Student: A lone tryptophan sits on a strand in this site, among loops and helices. What protein is this?

Tutor: The target is D,D-heptose 1,7-bisphosphate phosphatase from Herpetosiphon, paired with a 63-residue helical minibinder. All structures and shifts in binding here are computed, with no measurement to confirm them.

Student: Here is the target: MSQPAVFIDRDGTINVEVNYLHQPELVQLEQTVGQAIARLNQAGFLVLVVTNQSGIARGYYRAEDMHLVHQRISELLQPFNAHIDAWYYCPHHPEVTGDCACRKPNLGMFEQAQAEFAIDLSRSWMIGDKLLDVQAGINLGVPAIMVATGYGTQHQHDLPEHAMLVANLNAAVDLIVQE

And the starting binder: RMSVREQMLQKSRLLVELLARLRELEAMDDGDPRVRRGLREVRRAIREAVEEYRALLAERGRQ

Tutor: Residues we mention above 100 are the target's, and the rest are the binder's. Each mutant is compared with the reference, the best design so far.

Student: What does R60Y do? On helix 2, R60 only grazes I138 and H162.

Tutor: Predicted affinity rises, and this becomes the reference. The tyrosine rests against H162, perhaps because an aromatic ring suits histidine better than a flexible, charged chain does.

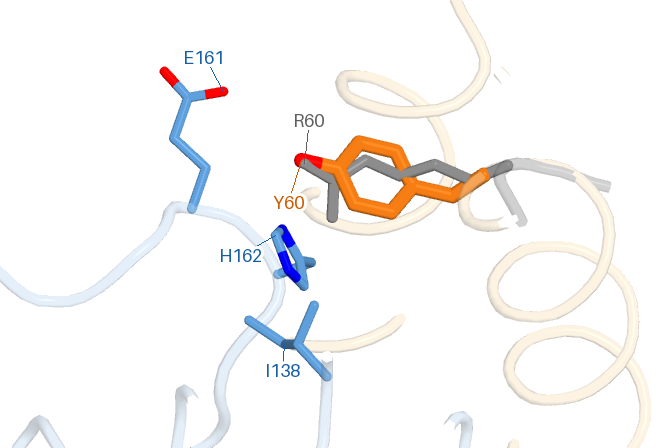
R60Y near target I138, E161 and H162, with the old side chain gray, the new one orange and target residues blue. Each close-up shows one of several predicted models, with close polar atoms joined by dashes; the text counts only contacts that most of the models share.

Student: And R54S? R54, on helix 2, hydrogen-bonds to the backbone of S122, R123 and S124, and lies against R123, W125 and P143.

Tutor: Computed binding goes down sharply, and no reliable bound arrangement emerges. Serine is probably too short to reach that backbone.

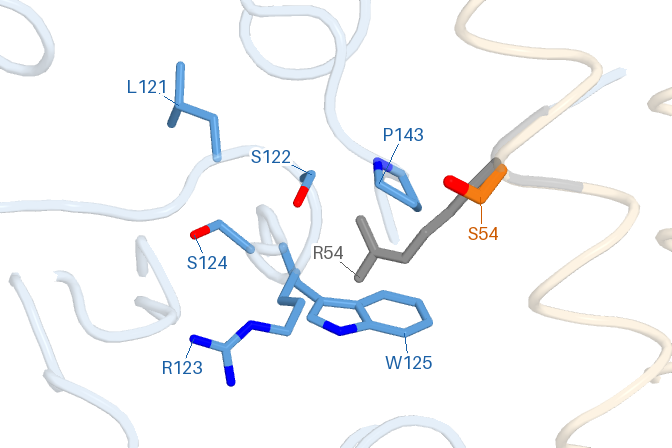
R54S laid onto the reference pose, beside target L121 through W125 and P143.

Student: What about R54K, offering those same partners another positive side chain?

Tutor: It also underperforms badly in silico, and its placement is uncertain. Charge alone seems insufficient: arginine's flat guanidinium group can bridge several backbone oxygens in a geometry lysine cannot copy.

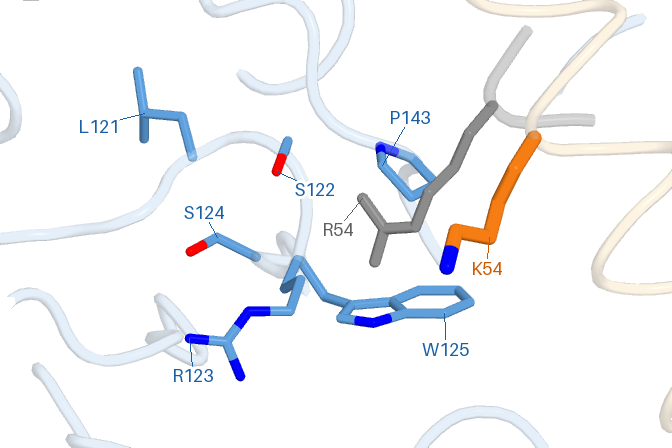
R54K beside target L121 through W125 and P143.

Student: R43H changes a helix 2 arginine that lightly brushes Q178 and E179. What follows?

Tutor: Predicted binding is greatly reduced, with no trustworthy model of the complex. Such light contacts don't explain so large a loss.

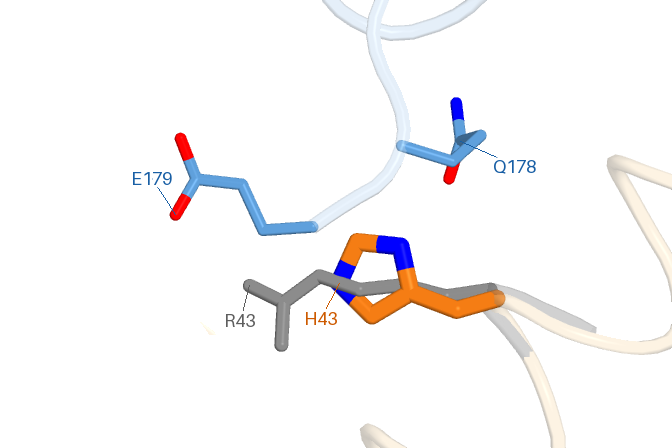
R43H superimposed on the reference pose, near target Q178 and E179.

Student: How about L57E? That helix 2 leucine sits against G141, V142 and P143.

Tutor: The modelled interaction gets much weaker, and the binder cannot be placed reliably. Burying a carboxylate against this largely nonpolar loop is probably costly.

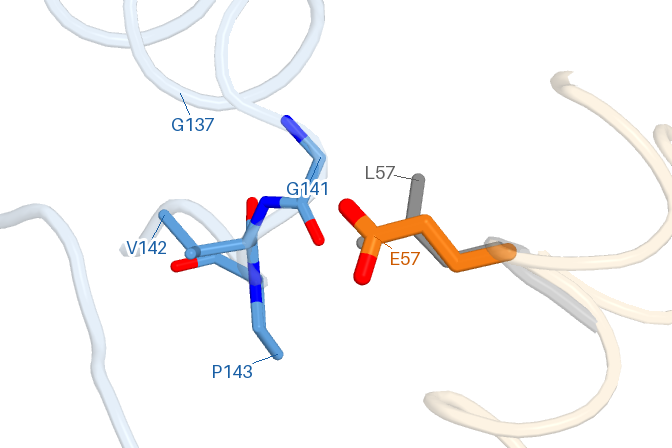
L57E overlaid on the reference pose, near target G141, V142 and P143.

Student: Take R43Y+Y53L+R54V. R43 skims Q178 and E179, and R54 bonds to the S122 to S124 backbone. Y53, also on helix 2, contacts P143, H162 and M164 and hydrogen-bonds to the H162 backbone.

Tutor: Predicted affinity falls steeply, leaving no dependable pose. Leucine and valine side chains cannot make those hydrogen bonds, a plausible cause, though the blame cannot be divided among the mutations.

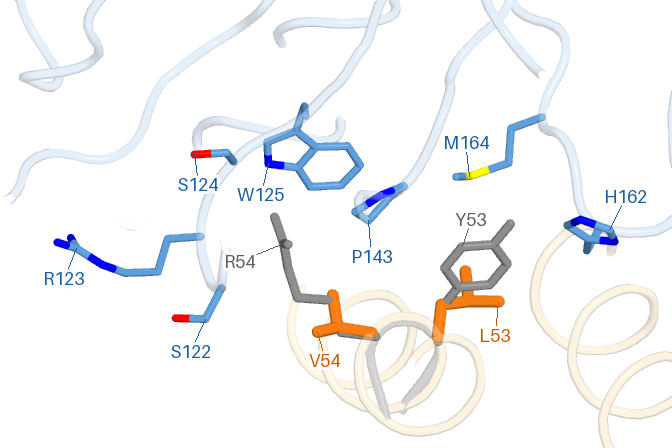
Y53L+R54V laid onto the reference pose, near target S122 through W125, P143, H162 and M164.

Student: On helix 1, M8 leans on H162. What does M8I do?

Tutor: Computed binding drops a long way. I8 still meets H162, but Y53 loses its packing against P143 and H162, and I46 loses Q178, while V50 gains L175 and L57 gains H162. The branched side chain may shift how the binder sits.

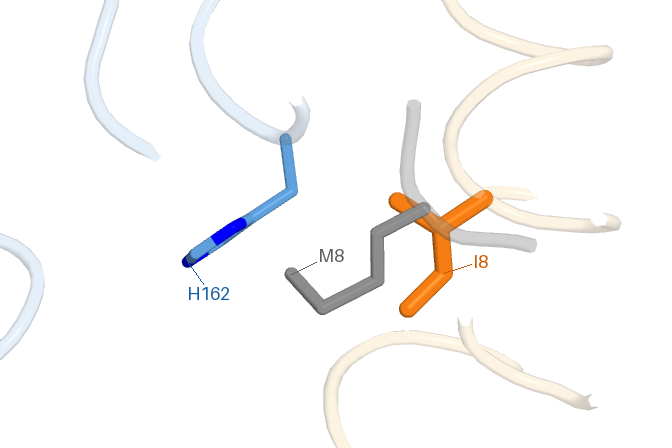
M8I beside target H162.

Student: And L9A, next door, where leucine touches E161?

Tutor: This mutant outperforms the reference in silico, so L9A joins R60Y. Alanine contacts both E161 and H162, and S12 gains packing with H162, although R54 loses W125 and Y60 loses H162. A smaller side chain may let helix 1 settle closer to the loop.

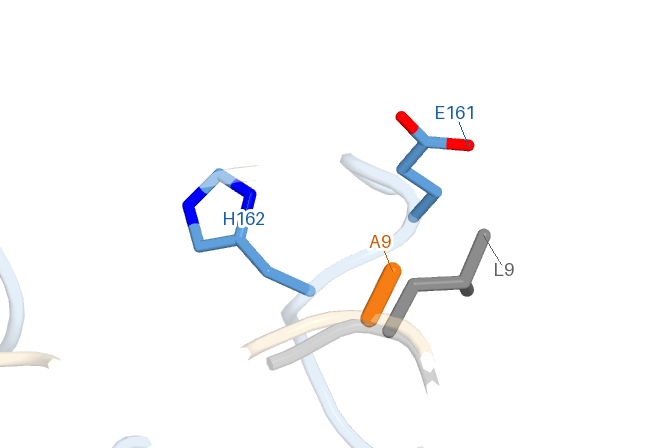
L9A beside target E161 and H162.

Student: R5, early in helix 1, now rests on H162. What happens with R5S?

Tutor: Predicted binding is improved, and R5S is carried forward. Serine hardly reaches H162, so the benefit may come from removing a long, positive side chain.

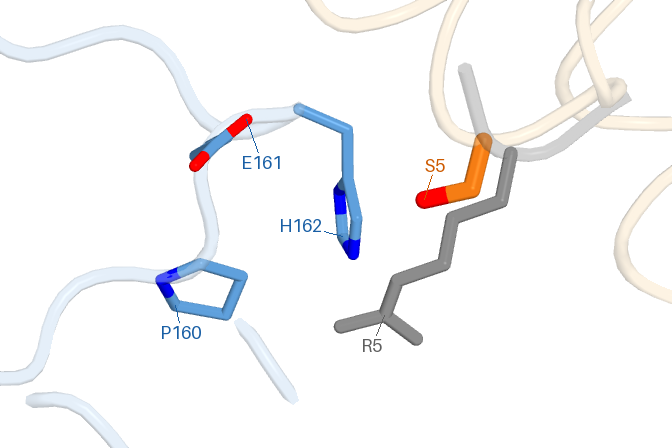
R5S near target P160, E161 and H162.

Student: How does M8L fare, replacing the methionine against H162 with leucine?

Tutor: The modelled interaction gets weaker. Leucine keeps that contact, but the S12 hydrogen bond moves from the A163 backbone to that of E161, and Y60 loses a contact with I138. Together with M8I, this suggests that an unbranched, flexible chain fits better here.

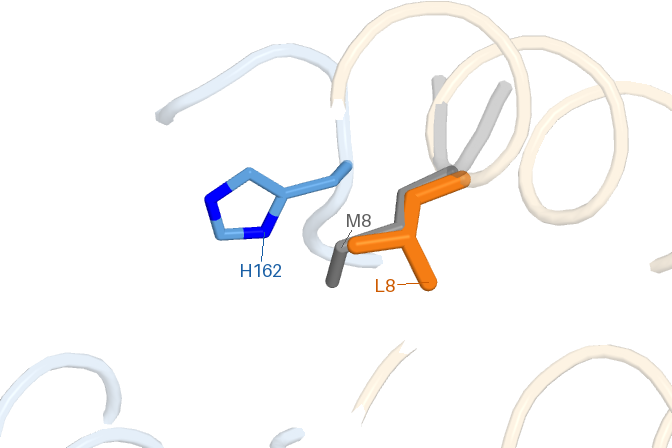
M8L beside target H162.

Student: And S5E, where serine just skims H162?

Tutor: Predicted binding is essentially unchanged, so S5 stays. Glutamate makes equally little contact, suggesting that this peripheral position accepts either residue.

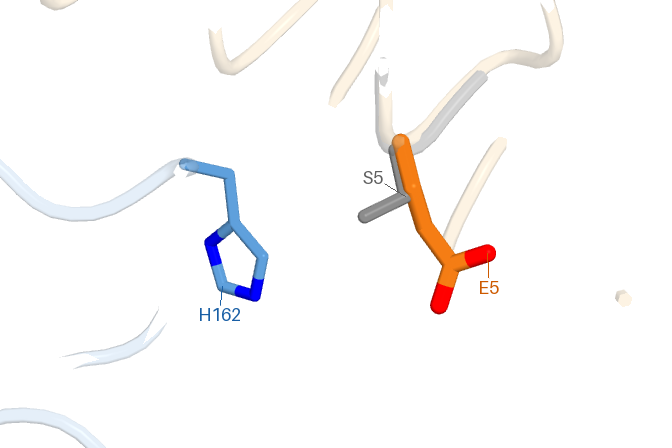
S5E near target H162.

Student: What about M8L+V16I+E51R? M8 contacts H162, V16 on helix 1 grazes L165, and E51 on helix 2 has no lasting target partner.

Tutor: Predicted affinity falls. L8 keeps H162, I16 brushes M164, L165 and V166, R51 finds no steady partner, and L57 loses G141. M8L alone also underperforms, so it could account for the decline.

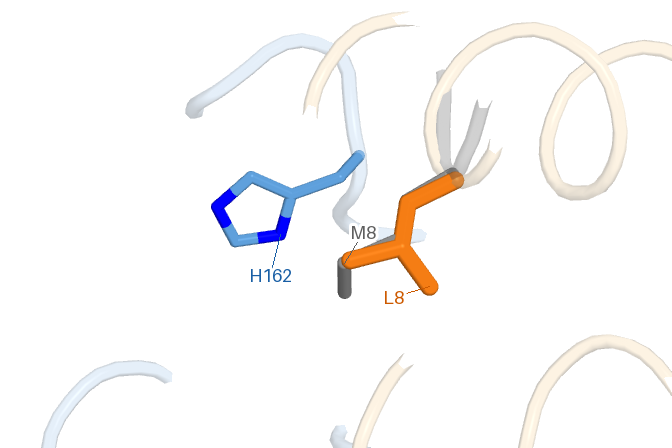
M8L, from the triple mutant, beside target H162.

Student: I46 on helix 2 lies against L175 and Q178. What does I46L do?

Tutor: Computed binding goes down. Leucine retains Q178 but loses L175, so isoleucine's shape probably fits this hydrophobic spot better, despite their equal size.

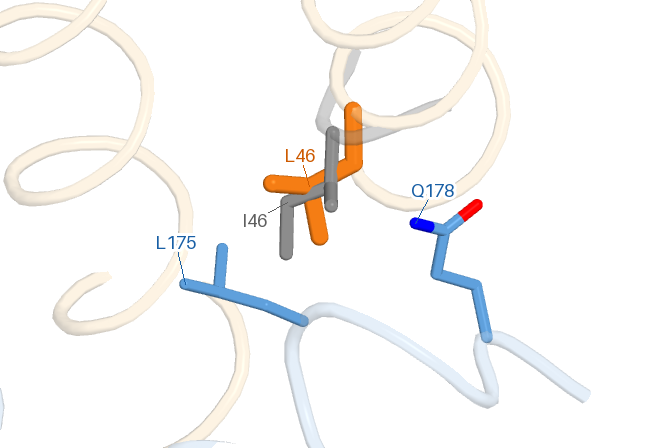
I46L beside target L175 and Q178.

Student: Consider S12H+R23F+R43H. On helix 1, S12 contacts H162 and bonds to the A163 backbone, while R23 forms a salt bridge with D174. R43 now rests against Q178 and E179.

Tutor: It underperforms by a wide margin in silico. H12 bonds to the A163 and L165 backbone and lies along A163 through L165. F23 has no stable contact, and H43 keeps only E179. Elsewhere, L15 loses M164 and L57 loses G141, while R54 regains W125. R43H is a suspect, given its earlier result alone, but the others may contribute.

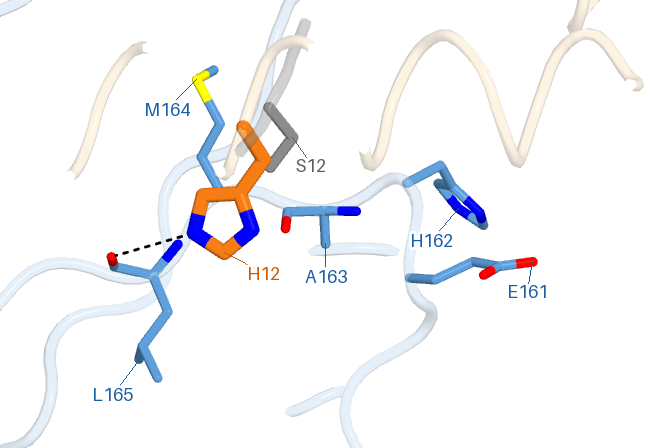
S12H alongside target E161 through L165.

Student: And R47Y+V50I+R54L, all on helix 2? R47 touches Q178, V50 touches W125, and R54 bonds to the S122 to S124 backbone.

Tutor: The modelled interaction gets far weaker, with no convincing bound structure. Losing R54 would fit its single mutants, though the other two mutations are not tested separately.

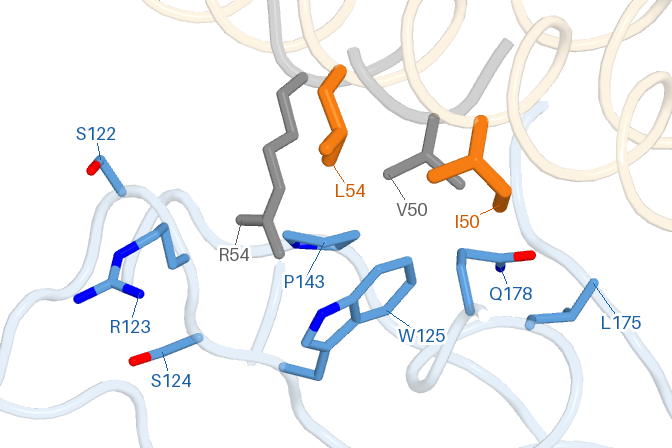
V50I+R54L near target S122 through W125, P143, L175 and Q178.

Student: What does L57E do in the current reference, where leucine still covers G141, V142 and P143?

Tutor: Predicted affinity again falls sharply, and the pose is unresolved. This patch appears to resist a negative charge in both backgrounds.

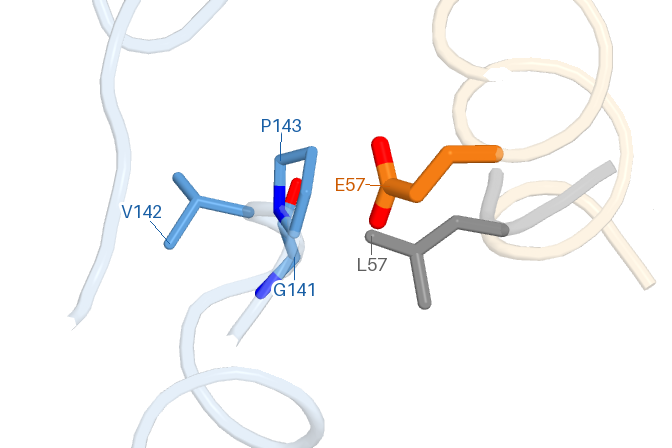
L57E beside target G141, V142 and P143.

Student: How about V16L+R23Q+D29G? V16 grazes L165, R23 pairs with D174, and D29, in a binder loop, has no regular target contact.

Tutor: Computed binding goes up, and all three are kept. L16 brushes M164, L165 and V166, Q23 trades the salt bridge for faint contact with A171 and D174, and G29 stays off the interface. The S12 hydrogen bond switches from A163 to E161. These contacts don't clearly explain the gain, and no single mutation can take the credit.

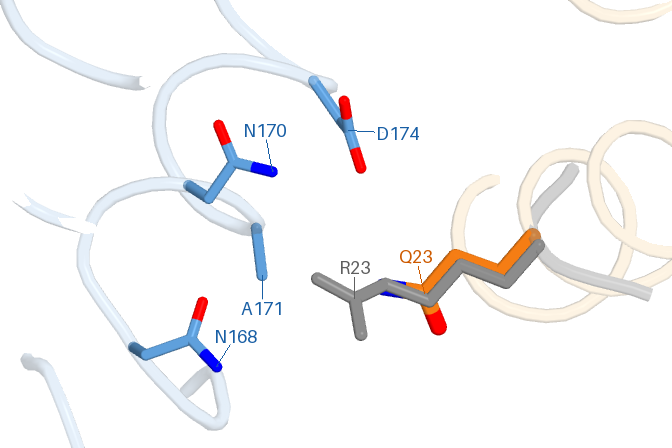
R23Q near target N168, N170, A171 and D174.

Student: Which design ranks highest overall?

Tutor: The one carrying R5S+L9A+V16L+R23Q+D29G+R60Y, whose predicted binding is greatly improved over the start: RMSVSEQMAQKSRLLLELLARLQELEAMGDGDPRVRRGLREVRRAIREAVEEYRALLAEYGRQ

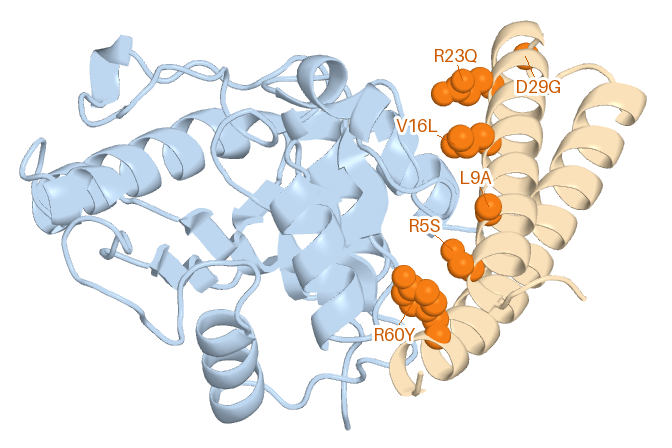
The whole final complex, with the target pale blue, the binder pale orange and side chains that differ from the start as orange spheres.

Student: So what does this target want from a binder?

Tutor: On helix 2, the predictions favor arginine at 54 for the S122 to S124 backbone, leucine at 57 on G141 to P143, isoleucine at 46 against L175, arginine over histidine at 43, and tyrosine at 60, which ends up against I138. Y53 bonding to the H162 backbone, V50 on W125, and L15 and L19 around L175 also carry the modelled interface, though none is varied alone.

Near E161 and H162, the predictions favor methionine at 8, a small residue at 9, and serine or glutamate over arginine at 5. They argue against branching at 8, a negative charge at 57, and replacing R54, even with lysine.